Editing an antibody Fv against a YgiT-type zinc finger protein

The target was the YgiT-type zinc finger domain-containing protein from Kurthia, possibly a single domain of it: MICGTCACKKEKILTSKIYLTMNGELLVGDIPATFCECGIHVSYSVEMEIEDYINEKNNTVTGIVHLSYNEL

The starting heavy (HC) and light (LC) chains, each numbered sequentially, with unprefixed residues below belonging to the target: VH: EVQLVQSGAEVKKPGESLRISCKGSGYEDDLYWDEWVRQMPGKGLEWMGDIFFDRSKTNYSPSFQGHVTISADKSISTAYLQWSSLKASDTAMYYCAREDYEDYHAYVYWGQGTLVTVSS VL: DIVMTQTPLSLPVTPGEPASISCKSSQSLVREFTGEQSLTWYLQKPGQSPQLLIYWASNRASGVPDRFSGSGSGTDFTLKISRVEAEDVGVYYCQNRKSRPHTFGQGTKLEIK

Predicted complex (target, then binder):
């Protein structure tokens, strides 16, 4: 895979991100992403899935909650 | 260049099963969604559902939930749309589409379509 | 479900004149994480598959002539053709790509009169 920004090789990786919710934080692991010299890239489609989950569950997340992208 | 090639036209009878396919080429990974779109004769486009190749995760439009099955075989870059029992109302053109999985654009590529005719 | 409403449904145009197609969504198409307007435009020429014209409301896809432009935000979007050519004949669709189902507008049939 070649990065469209830097023309370097990209590799498929898993990453984690923390998302703020109304009443807490959601740590999402196992997020499919790519990595190259430009950094870590999470695609628009993948972030859309996470955003949709957060919007549906926002008022039920309290404190720090951990989950895997595979559970969405 | 990304290309999507769909399986050939089908003529079926009510009650028969059918699986149509969409094979992609010209991309290097499985971090993309394949989508299915119905176009009934003389009508507009209807989004049916999608599948994420990496996880085989599916989503269906409520209008098609339980009516069709979307699946994929990522080893051959192929997505499938399947009916267990066709109805005459399933007569339509079926397109597959795939979003290009890039950070700086959101291109959508389309297959040539598969005409499905269901009649007695 | 987000409802997409296109106007007009039929658009006869004299060659060389401008054309404008409206698309309105029942909910905002702004992605909260990116700020992008998740509205896509397609042209389906007679007998062909749909083809991408505009993504993220205003970005032309590769190979699309610059006489096509998209604008708008939130719930109100417009596709404009500055000077219609014979090859522009077909049905134009907008699509919500903000949330599933990724619903389409009804289509606008553009014809040369």
């Amino acid at each position: 895979m070649i990065c469209g920004t830097c023309a370097c090789k990209k590799e498929k990786i898993l990453t984690s991100k923390i998302y703020l919710t109304m009443n807490g934080e959601l740590l999402v692991g196992d997020i499919p992403a790519t990595f190259c010299e430009c950094g870590i890239h999470v695609s628009y489609s993948v972030e859309m899935e996470i955003e949709d989950y957060i919007n549906e569950k926002n008022n039920t997340v309290t404190g720090i909650v951990h989950l895997s992208y595979n559970e969405l | 260049e990304v290309q999507l090639v769909q399986s050939g036209a089908e003529v079926k009878k009510p009650g028969e099963s059918l699986r149509i396919s969409c094979k992609g080429s010209g991309y290097e990974d499985d971090l993309y969604w394949d989508e299915w779109v119905r176009q009934m004769p003389g009508k507009g486009l209807e989004w049916m559902g999608d599948i994420f190749f990496d996880r085989s995760k599916t989503n269906y439009s409520p209008s098609f939930q339980g009516h069709v099955t979307i699946s994929a075989d990522k080893s051959i870059s192929t997505a499938y749309l399947q009916w267990s029992s066709l109805k005459a109302s399933d007569t339509a053109m079926y397109y597959c589409a795939r979003e290009d999985y890039e950070d700086y654009h959101a291109y959508v590529y389309w297959g040539q379509g598969t005409l499905v005719t269901v009649s007695s | 479900d987000i409802v997409m409403t296109q106007t007009p449904l039929s658009l006869p145009v004299t060659p060389g004149e401008p054309a404008s197609i409206s698309c309105k969504s029942s909910q905002s198409l702004v992605r909260e994480f990116t700020g992008e307007q998740s509205l896509t435009w397609y042209l389906q020429k007679p007998g062909q598959s749909p083809q991408l014209l505009i993504y993220w409301a205003s970005n032309r896809a590769s190979g699309v002539p610059d006489r096509f432009s998209g604008s708008g935000s939130g719930t109100d979007f417009t596709l404009k053709i500055s000077r219609v050519e014979a090859e522009d004949v077909g049905v134009y669709y907008c699509q919500n790509r903000k949330s599933r189902p990724h619903t389409f507008g009804q289509g606008t049939k553009l014809e040369i009169k």

Nothing was measured in the laboratory; every structure and every effect on binding was a computed prediction.

Round 1. The edits were HC Leu31→Trp in CDR-H1 and HC Phe52→Tyr in CDR-H2. The leucine had touched Lys12 and Pro32, the phenylalanine Pro32 and Tyr69. The variant was predicted to leave the binder about as able to bind, and the starting design remained the parent sequence. The tryptophan additionally reached Leu14, but the tyrosine left Pro32 and HC Asp54 lost its salt bridge to Lys12. Gains and losses probably cancelled.

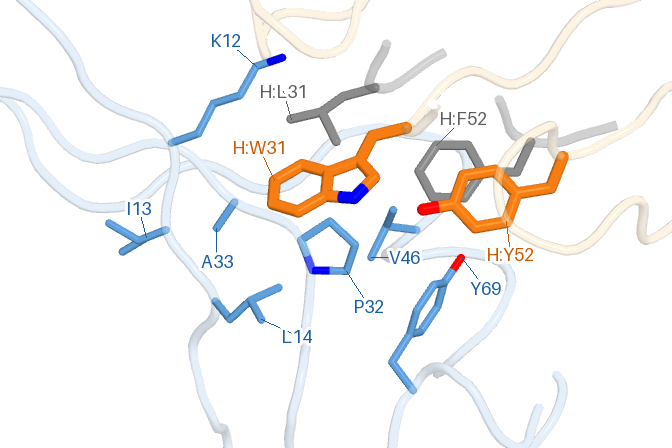
HC Leu31→Trp and HC Phe52→Tyr with Lys12, Leu14, Pro32 and Tyr69; old side chains are gray, new ones orange and target residues blue. The close-ups each come from a single predicted structure, whose polar contacts are dashed; the text goes by what most predictions agree on, which may be fewer bonds.

Round 2. LC Glu32→Tyr and LC Thr34→Ala altered CDR-L1. The glutamate had hydrogen-bonded through its backbone to Glu51, despite their like charges, while the threonine grazed Tyr44. The edits made little difference to predicted binding and were dropped. The tyrosine kept that bond and added one to the Leu20 backbone; the alanine made no lasting contact. Any relief of repulsion may have been offset by losses in CDR-H1, including the HC Asp30 bridge to Lys12.

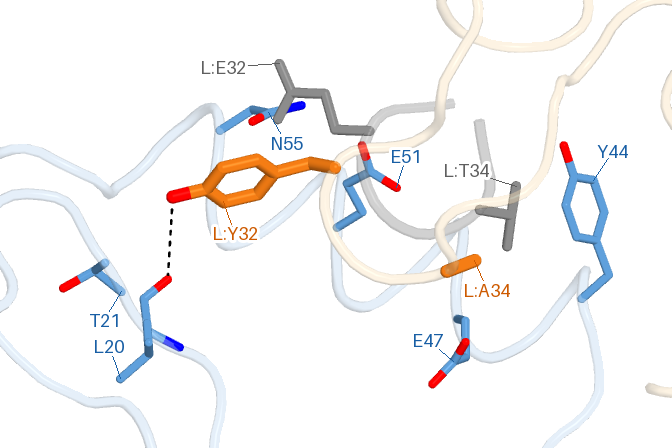
LC Glu32→Tyr and LC Thr34→Ala with Leu20, Tyr44 and Glu51.

Round 3. HC Tyr101→Trp and HC Tyr104→Asn changed CDR-H3. The first tyrosine had hydrogen-bonded to Ser43 and touched Ser45 and Val46; the second lay against Gly4. With both edits, the binder was expected to bind much as before, so the parent sequence stood. The tryptophan spread over Pro32, Ala33, Thr34, Ser43 and Val46, perhaps compensating for the lost Ser43 bond. The asparagine only brushed the target.

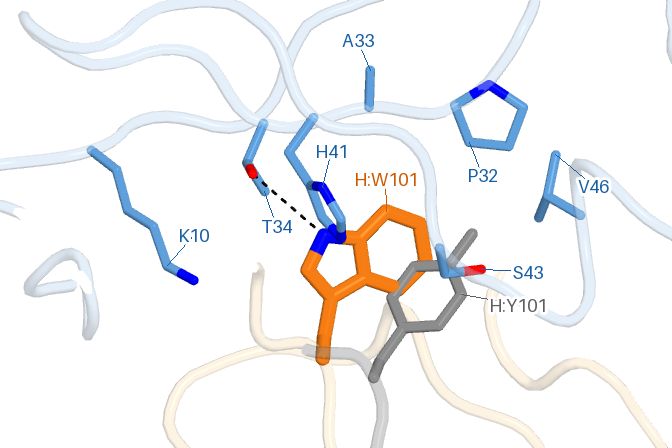
HC Tyr101→Trp with Pro32, Thr34, Ser43 and Val46.

Round 4. HC Arg55→Tyr in CDR-H2 accompanied LC Trp56→Tyr in CDR-L2. The arginine had hydrogen-bonded to Asn70 and the Asp30 backbone, and the tryptophan had rested against Tyr44. Modelled with the target, the variant seemed a weaker binder and was discarded. Its placement was too uncertain for contacts to explain the result.

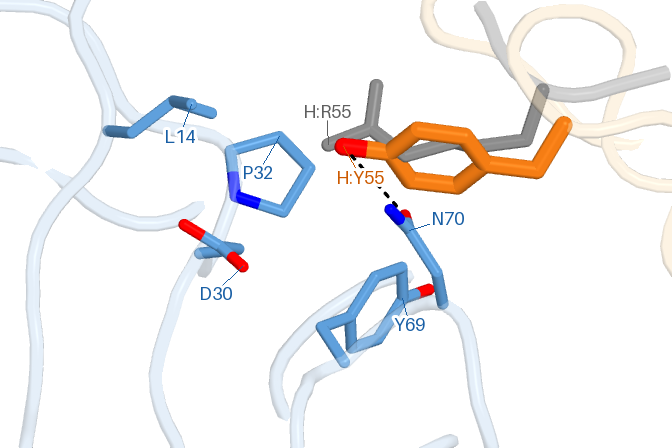
HC Arg55→Tyr with Asp30, Tyr69 and Asn70.

Round 5. LC Arg31→Phe and LC Phe33→Leu both lay in CDR-L1. The arginine had touched Tyr44 and Met48 and formed salt bridges with Glu51 and Asp52; the phenylalanine had contacted Tyr19, Ile50, Glu51 and Ile54. The variant was predicted to leave the binder far better able to bind, and became the parent sequence. The new ring lay along Tyr44, Glu47, Met48 and Glu51, the leucine met Glu47, and HC His105 gained a hydrogen bond to Ser45. Covering this helix face may have been worth more than exposed salt bridges, which compete with water, though neither edit was tested alone.

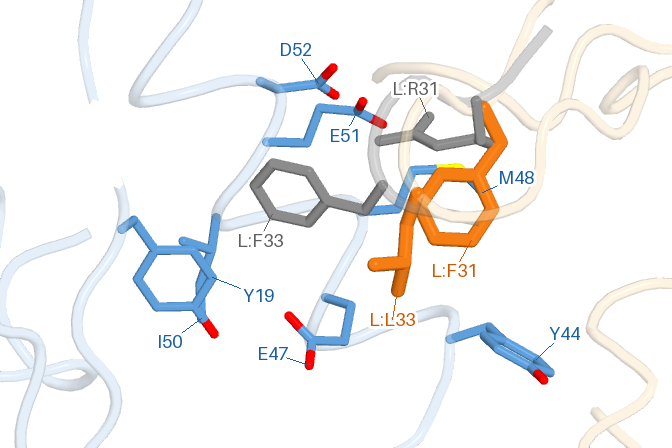
LC Arg31→Phe and LC Phe33→Leu with Tyr44, Glu47, Met48 and Glu51.

Round 6. HC His105→Leu in CDR-H3 was paired with LC Arg100→His in CDR-L3. The histidine had bonded to Ser45 and touched Met48, while the arginine bridged to Glu49. The edits weakened predicted binding and were dropped. The leucine merely skimmed Tyr44, and the new histidine Asp52. Leucine has no hydrogen-bonding side chain and histidine is short and mostly neutral, so the lost polar pairings were a plausible cause.

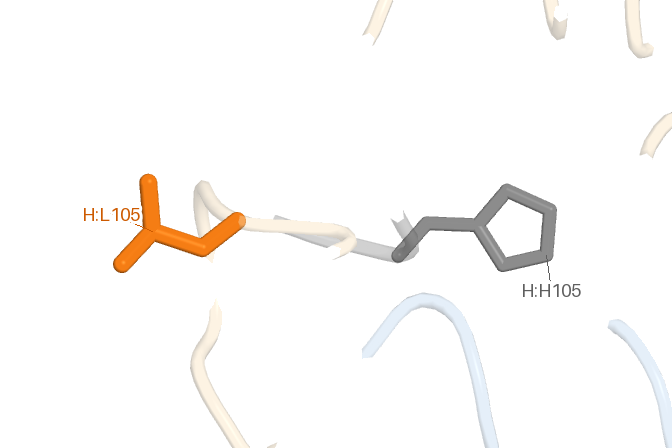
HC His105→Leu, with the old binder laid onto the new pose and no target residue near enough to draw.

Round 7. The edits were HC Arg55→Leu and, in CDR-H3, HC Asp103→Arg. The arginine had bonded to Asn70 and the Asp30 backbone; the aspartate to His41 and the Tyr44 backbone. With these changes the binder was expected to bind more loosely, and the parent sequence stayed. The leucine touched Tyr69 and Asn70, the new arginine only Thr5, and HC His105 left Ser45 and Met48. Nonspecific contact apparently could not replace the hydrogen bonds.

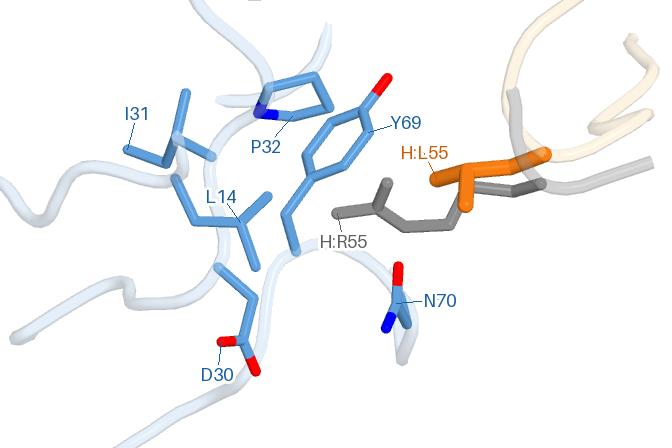
HC Arg55→Leu with Asp30, Tyr69 and Asn70.

Round 8. HC Leu31→Trp was combined with LC Ser38→Ala in CDR-L1. The leucine had touched Lys12, the serine Met48. The modelled variant appeared to be a weaker binder and was set aside. The binder shifted, bringing the tryptophan against Leu14 and Pro32 and the alanine against Tyr44, while HC Phe52 left Pro32. Since the tryptophan had been tolerated in round 1, the alanine or the combination may have been responsible.

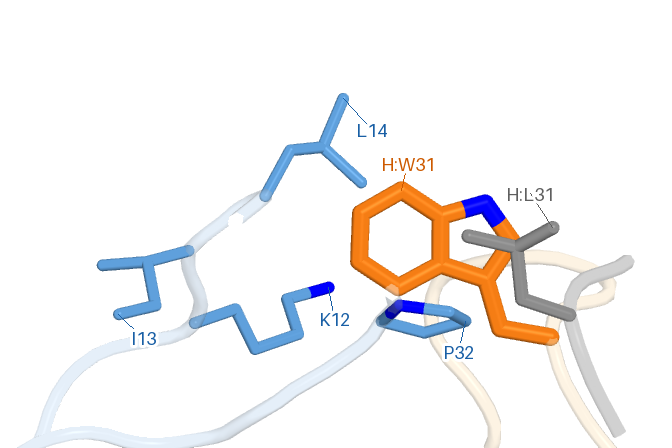
HC Leu31→Trp with Lys12, Leu14 and Pro32, the old binder laid onto the new pose.

Round 9. HC Asp29→His in CDR-H1 came with LC Glu32→Arg. The aspartate had touched Met1, and the glutamate still lay against Glu51. The variant was predicted to be far less able to bind and was not kept. The histidine retained Met1, and the arginine kept the backbone bond to Glu51 but formed no salt bridge. Charge reversal thus produced no new pairing, while HC His105 lost its Ser45 bond. The contacts did not explain the size of the drop.

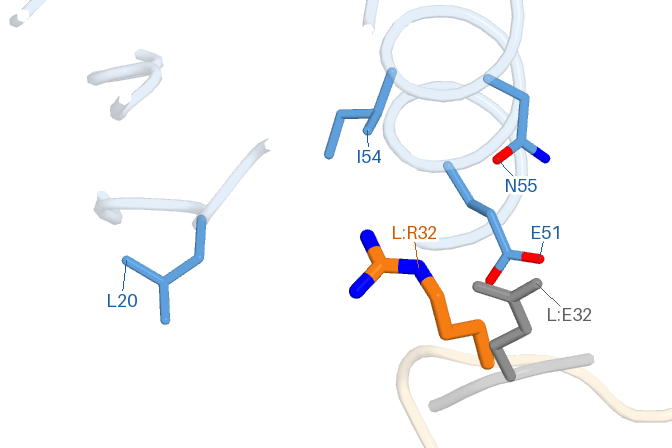
LC Glu32→Arg with Glu51, Ile54 and Asn55.

Round 10. LC Thr34→Tyr accompanied LC Lys98→Arg in CDR-L3. The threonine had touched Tyr44, and the lysine had contacted Met48 and bridged to Glu51 and Asp52. The edits strengthened predicted binding and were carried into the parent sequence. The tyrosine lay against Tyr44 and hydrogen-bonded to Glu47, the arginine preserved the bridges, and HC Asp29 gained one to Lys10. A hydroxyl-bearing ring and a broad guanidinium group both plausibly suited this acidic helix, although their contributions were not separated.

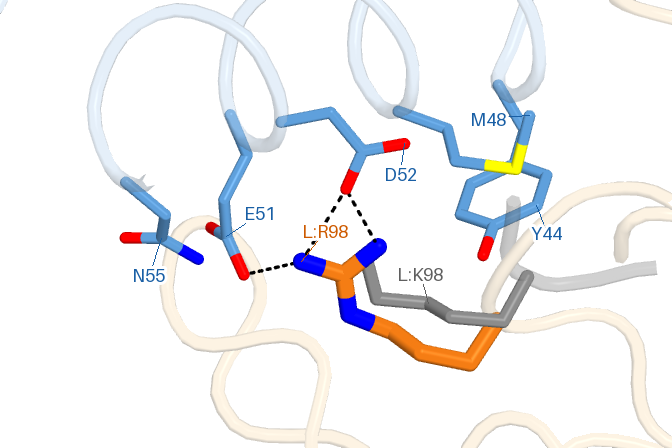
LC Lys98→Arg with Met48, Glu51 and Asp52.

Round 11. HC Phe52→Trp and HC Tyr101→Trp enlarged neighbouring aromatic contacts. The phenylalanine had touched Pro32, Val46 and Tyr69; the tyrosine had bonded to Lys10 and touched Thr34, His41 and Ser43. Thus edited, the binder was expected to bind far more loosely, and the parent sequence stood. HC Trp52 lost Tyr69, and HC Trp101 retained only Ser43. The latter had been tolerated in round 3, so the difficulty may have been HC Trp52, the combined bulk or the changed parent sequence.

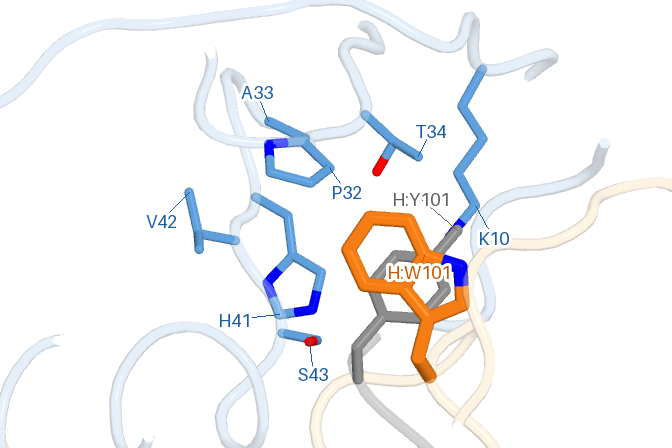
HC Tyr101→Trp with Lys10, Thr34, His41 and Ser43.

Round 12. The edits were LC Trp56→Phe and LC Arg98→Ser. The tryptophan had rested on Tyr44, and the arginine had bridged to Glu51 and Asp52. In the modelled complex the variant seemed a weaker binder, and it was discarded. The phenylalanine still met Tyr44, but the serine scarcely reached the target, the binder moved, and CDR-H1 lost its bridges to Lys10 and Lys12. Removing the positive charge probably loosened an anchor on the helix, though the smaller ring may have contributed.

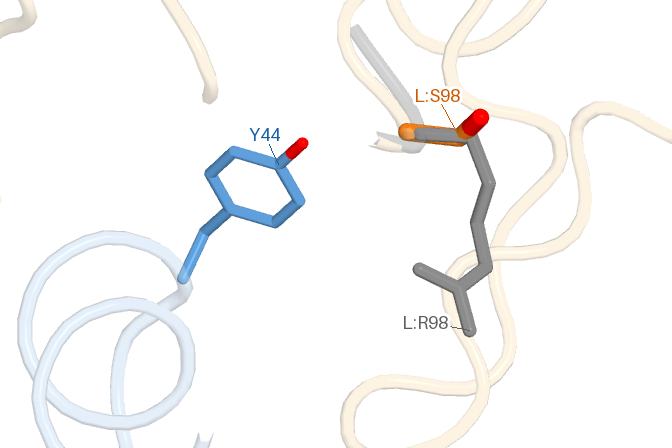
LC Arg98→Ser with Tyr44, the old binder laid onto the new pose.

Round 13. HC Asp54→Asn in CDR-H2 was paired with LC Ser38→Gly. The aspartate had bridged to Lys12 and touched Pro32; the serine now hydrogen-bonded to Tyr44. The variant was predicted to leave the binder much less able to bind and was dropped. Neither replacement held a contact, and HC Arg55 lost its bonds to Asp30 and Asn70. Removing a charge and a hydroxyl likely weakened separate parts of the interface at once.

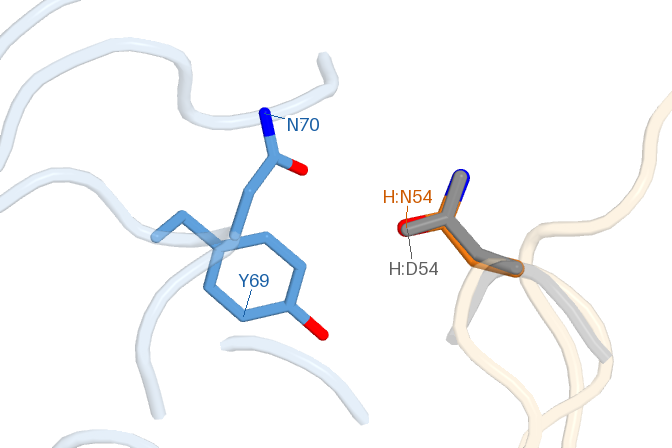
HC Asp54→Asn with Tyr69 and Asn70, the old binder laid onto the new pose.

Round 14. HC Glu102→Lys in CDR-H3 came with LC Arg100→Tyr. The glutamate had paired with Lys10 and bonded to the Gly4 backbone, while the arginine paired with Glu49 and touched Met48. The edits made predicted binding far weaker, leaving the parent sequence unchanged. The lysine simply touched Gly4, and the tyrosine hardly met Glu49. The loss of complementary charges, with a positive one now near Lys10, was the likely reason.

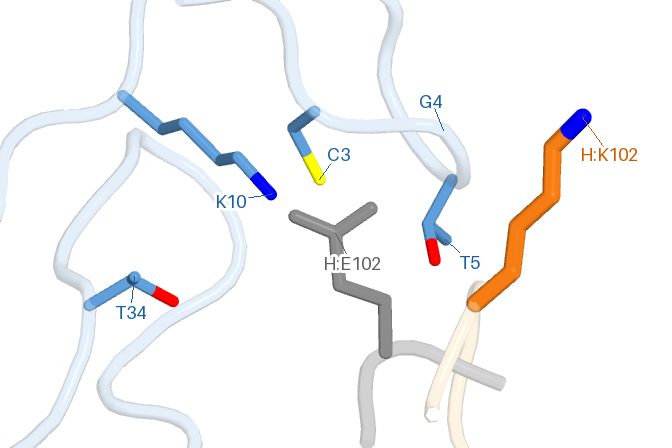
HC Glu102→Lys with Gly4, Thr5 and Lys10.

Round 15. HC Trp33→Phe in CDR-H1 accompanied HC Arg55→Leu. The tryptophan had bonded to Ser43 and covered Ser45, Val46 and Glu49; the arginine still bonded to Asp30 and Asn70. With both edits, the binder was expected to hold the target more loosely, and neither was kept. The phenylalanine retained only Ser45 and Val46, and the leucine again touched Tyr69 and Asn70. Neither side chain could donate a hydrogen bond, which probably mattered.

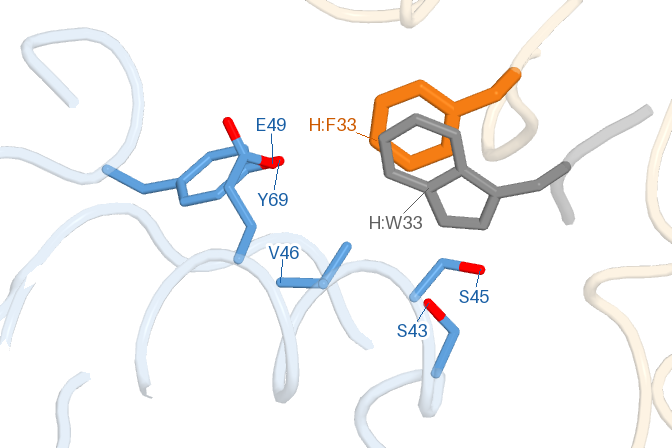
HC Trp33→Phe with Ser43, Ser45, Val46 and Glu49.

Round 16. HC Asp103→His and HC Tyr104→Lys altered CDR-H3. By now the aspartate only grazed Thr5, and the tyrosine had no lasting contact. The modelled variant appeared to be a stronger binder and became the parent sequence. The histidine hydrogen-bonded to the Gly4 backbone, while the lysine stayed unengaged. That bond may have helped, as could a less negative loop facing an acidic target. Charge alone seemed insufficient, since the variant with arginine at HC 103 had fared worse in round 7.

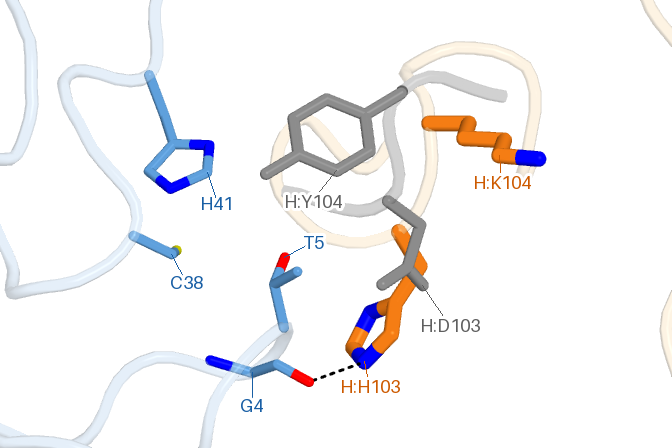
HC Asp103→His and HC Tyr104→Lys with Gly4, Thr5 and His41.

Round 17. HC Leu31→Trp and LC Ser38→Ala were tried on this new parent sequence. The leucine had touched Pro32 and Ala33, and the serine had bonded to Tyr44. The variant was predicted to be far less able to bind and was discarded. The tryptophan added Lys12, Leu14 and a bond to the Ala33 backbone, but the alanine lost Tyr44, HC Trp33 lost its Ser43 bond, and both it and HC Phe52 left Val46. Extra contact at one position apparently did not repay the losses elsewhere.

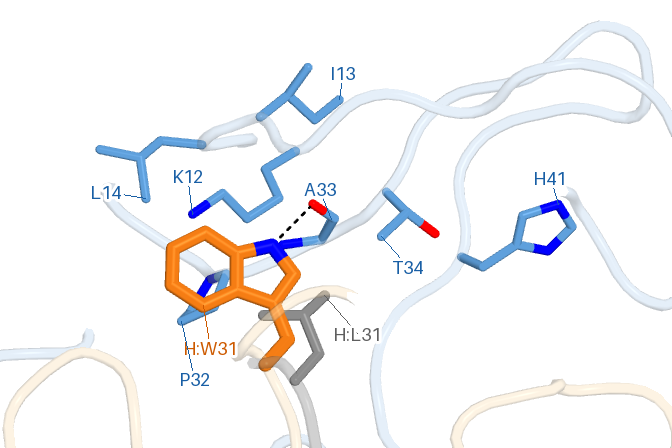
HC Leu31→Trp with Lys12, Leu14, Pro32 and Ala33.

The best design came from round 16 and was predicted to bind far better than the start, with a confidently modelled interface. It carried HC Asp103→His, HC Tyr104→Lys, LC Arg31→Phe, LC Phe33→Leu, LC Thr34→Tyr and LC Lys98→Arg.

Its sequence was: VH: EVQLVQSGAEVKKPGESLRISCKGSGYEDDLYWDEWVRQMPGKGLEWMGDIFFDRSKTNYSPSFQGHVTISADKSISTAYLQWSSLKASDTAMYYCAREDYEHKHAYVYWGQGTLVTVSS VL: DIVMTQTPLSLPVTPGEPASISCKSSQSLVFELYGEQSLTWYLQKPGQSPQLLIYWASNRASGVPDRFSGSGSGTDFTLKISRVEAEDVGVYYCQNRRSRPHTFGQGTKLEIK

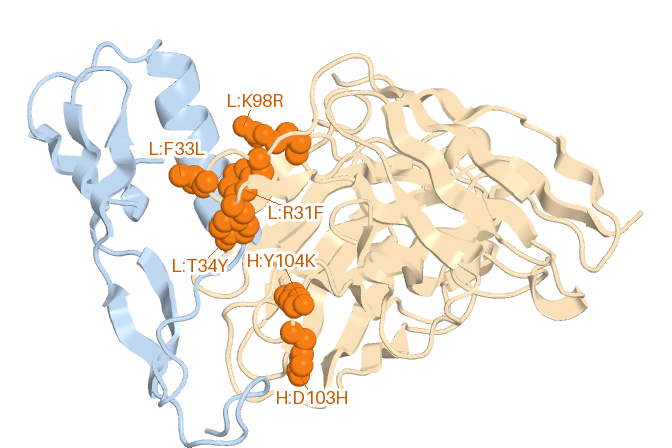
The final complex, with the target pale blue, the binder pale orange and side chains that differ from the start as orange spheres.

Because all edits came in pairs, preferences at single positions remained inferences. On the helix spanning Tyr44 to Asp52, the predictions favored aromatic and nonpolar cover from LC Phe31, LC Leu33, LC Tyr34 and LC Trp56, with a small hydroxyl at LC Ser38 for Tyr44. They also favored long positive side chains: LC Arg98 for Glu51 and Asp52, and LC Arg100 for Glu49.

On the heavy chain, they favored acids at HC 29, 30, 54 and 102 facing Lys10 and Lys12, and moderately sized nonpolar residues, HC Leu31 and HC Phe52, around Pro32. Hydrogen bonds came from HC Trp33 to Ser43, HC Arg55 to Asn70, HC Tyr101 to Lys10 and HC His103 to Gly4. The predictions argued against removing or reversing paired charges, stripping hydrogen-bonding groups, and introducing tryptophan merely for more contact, which never accompanied a clear improvement.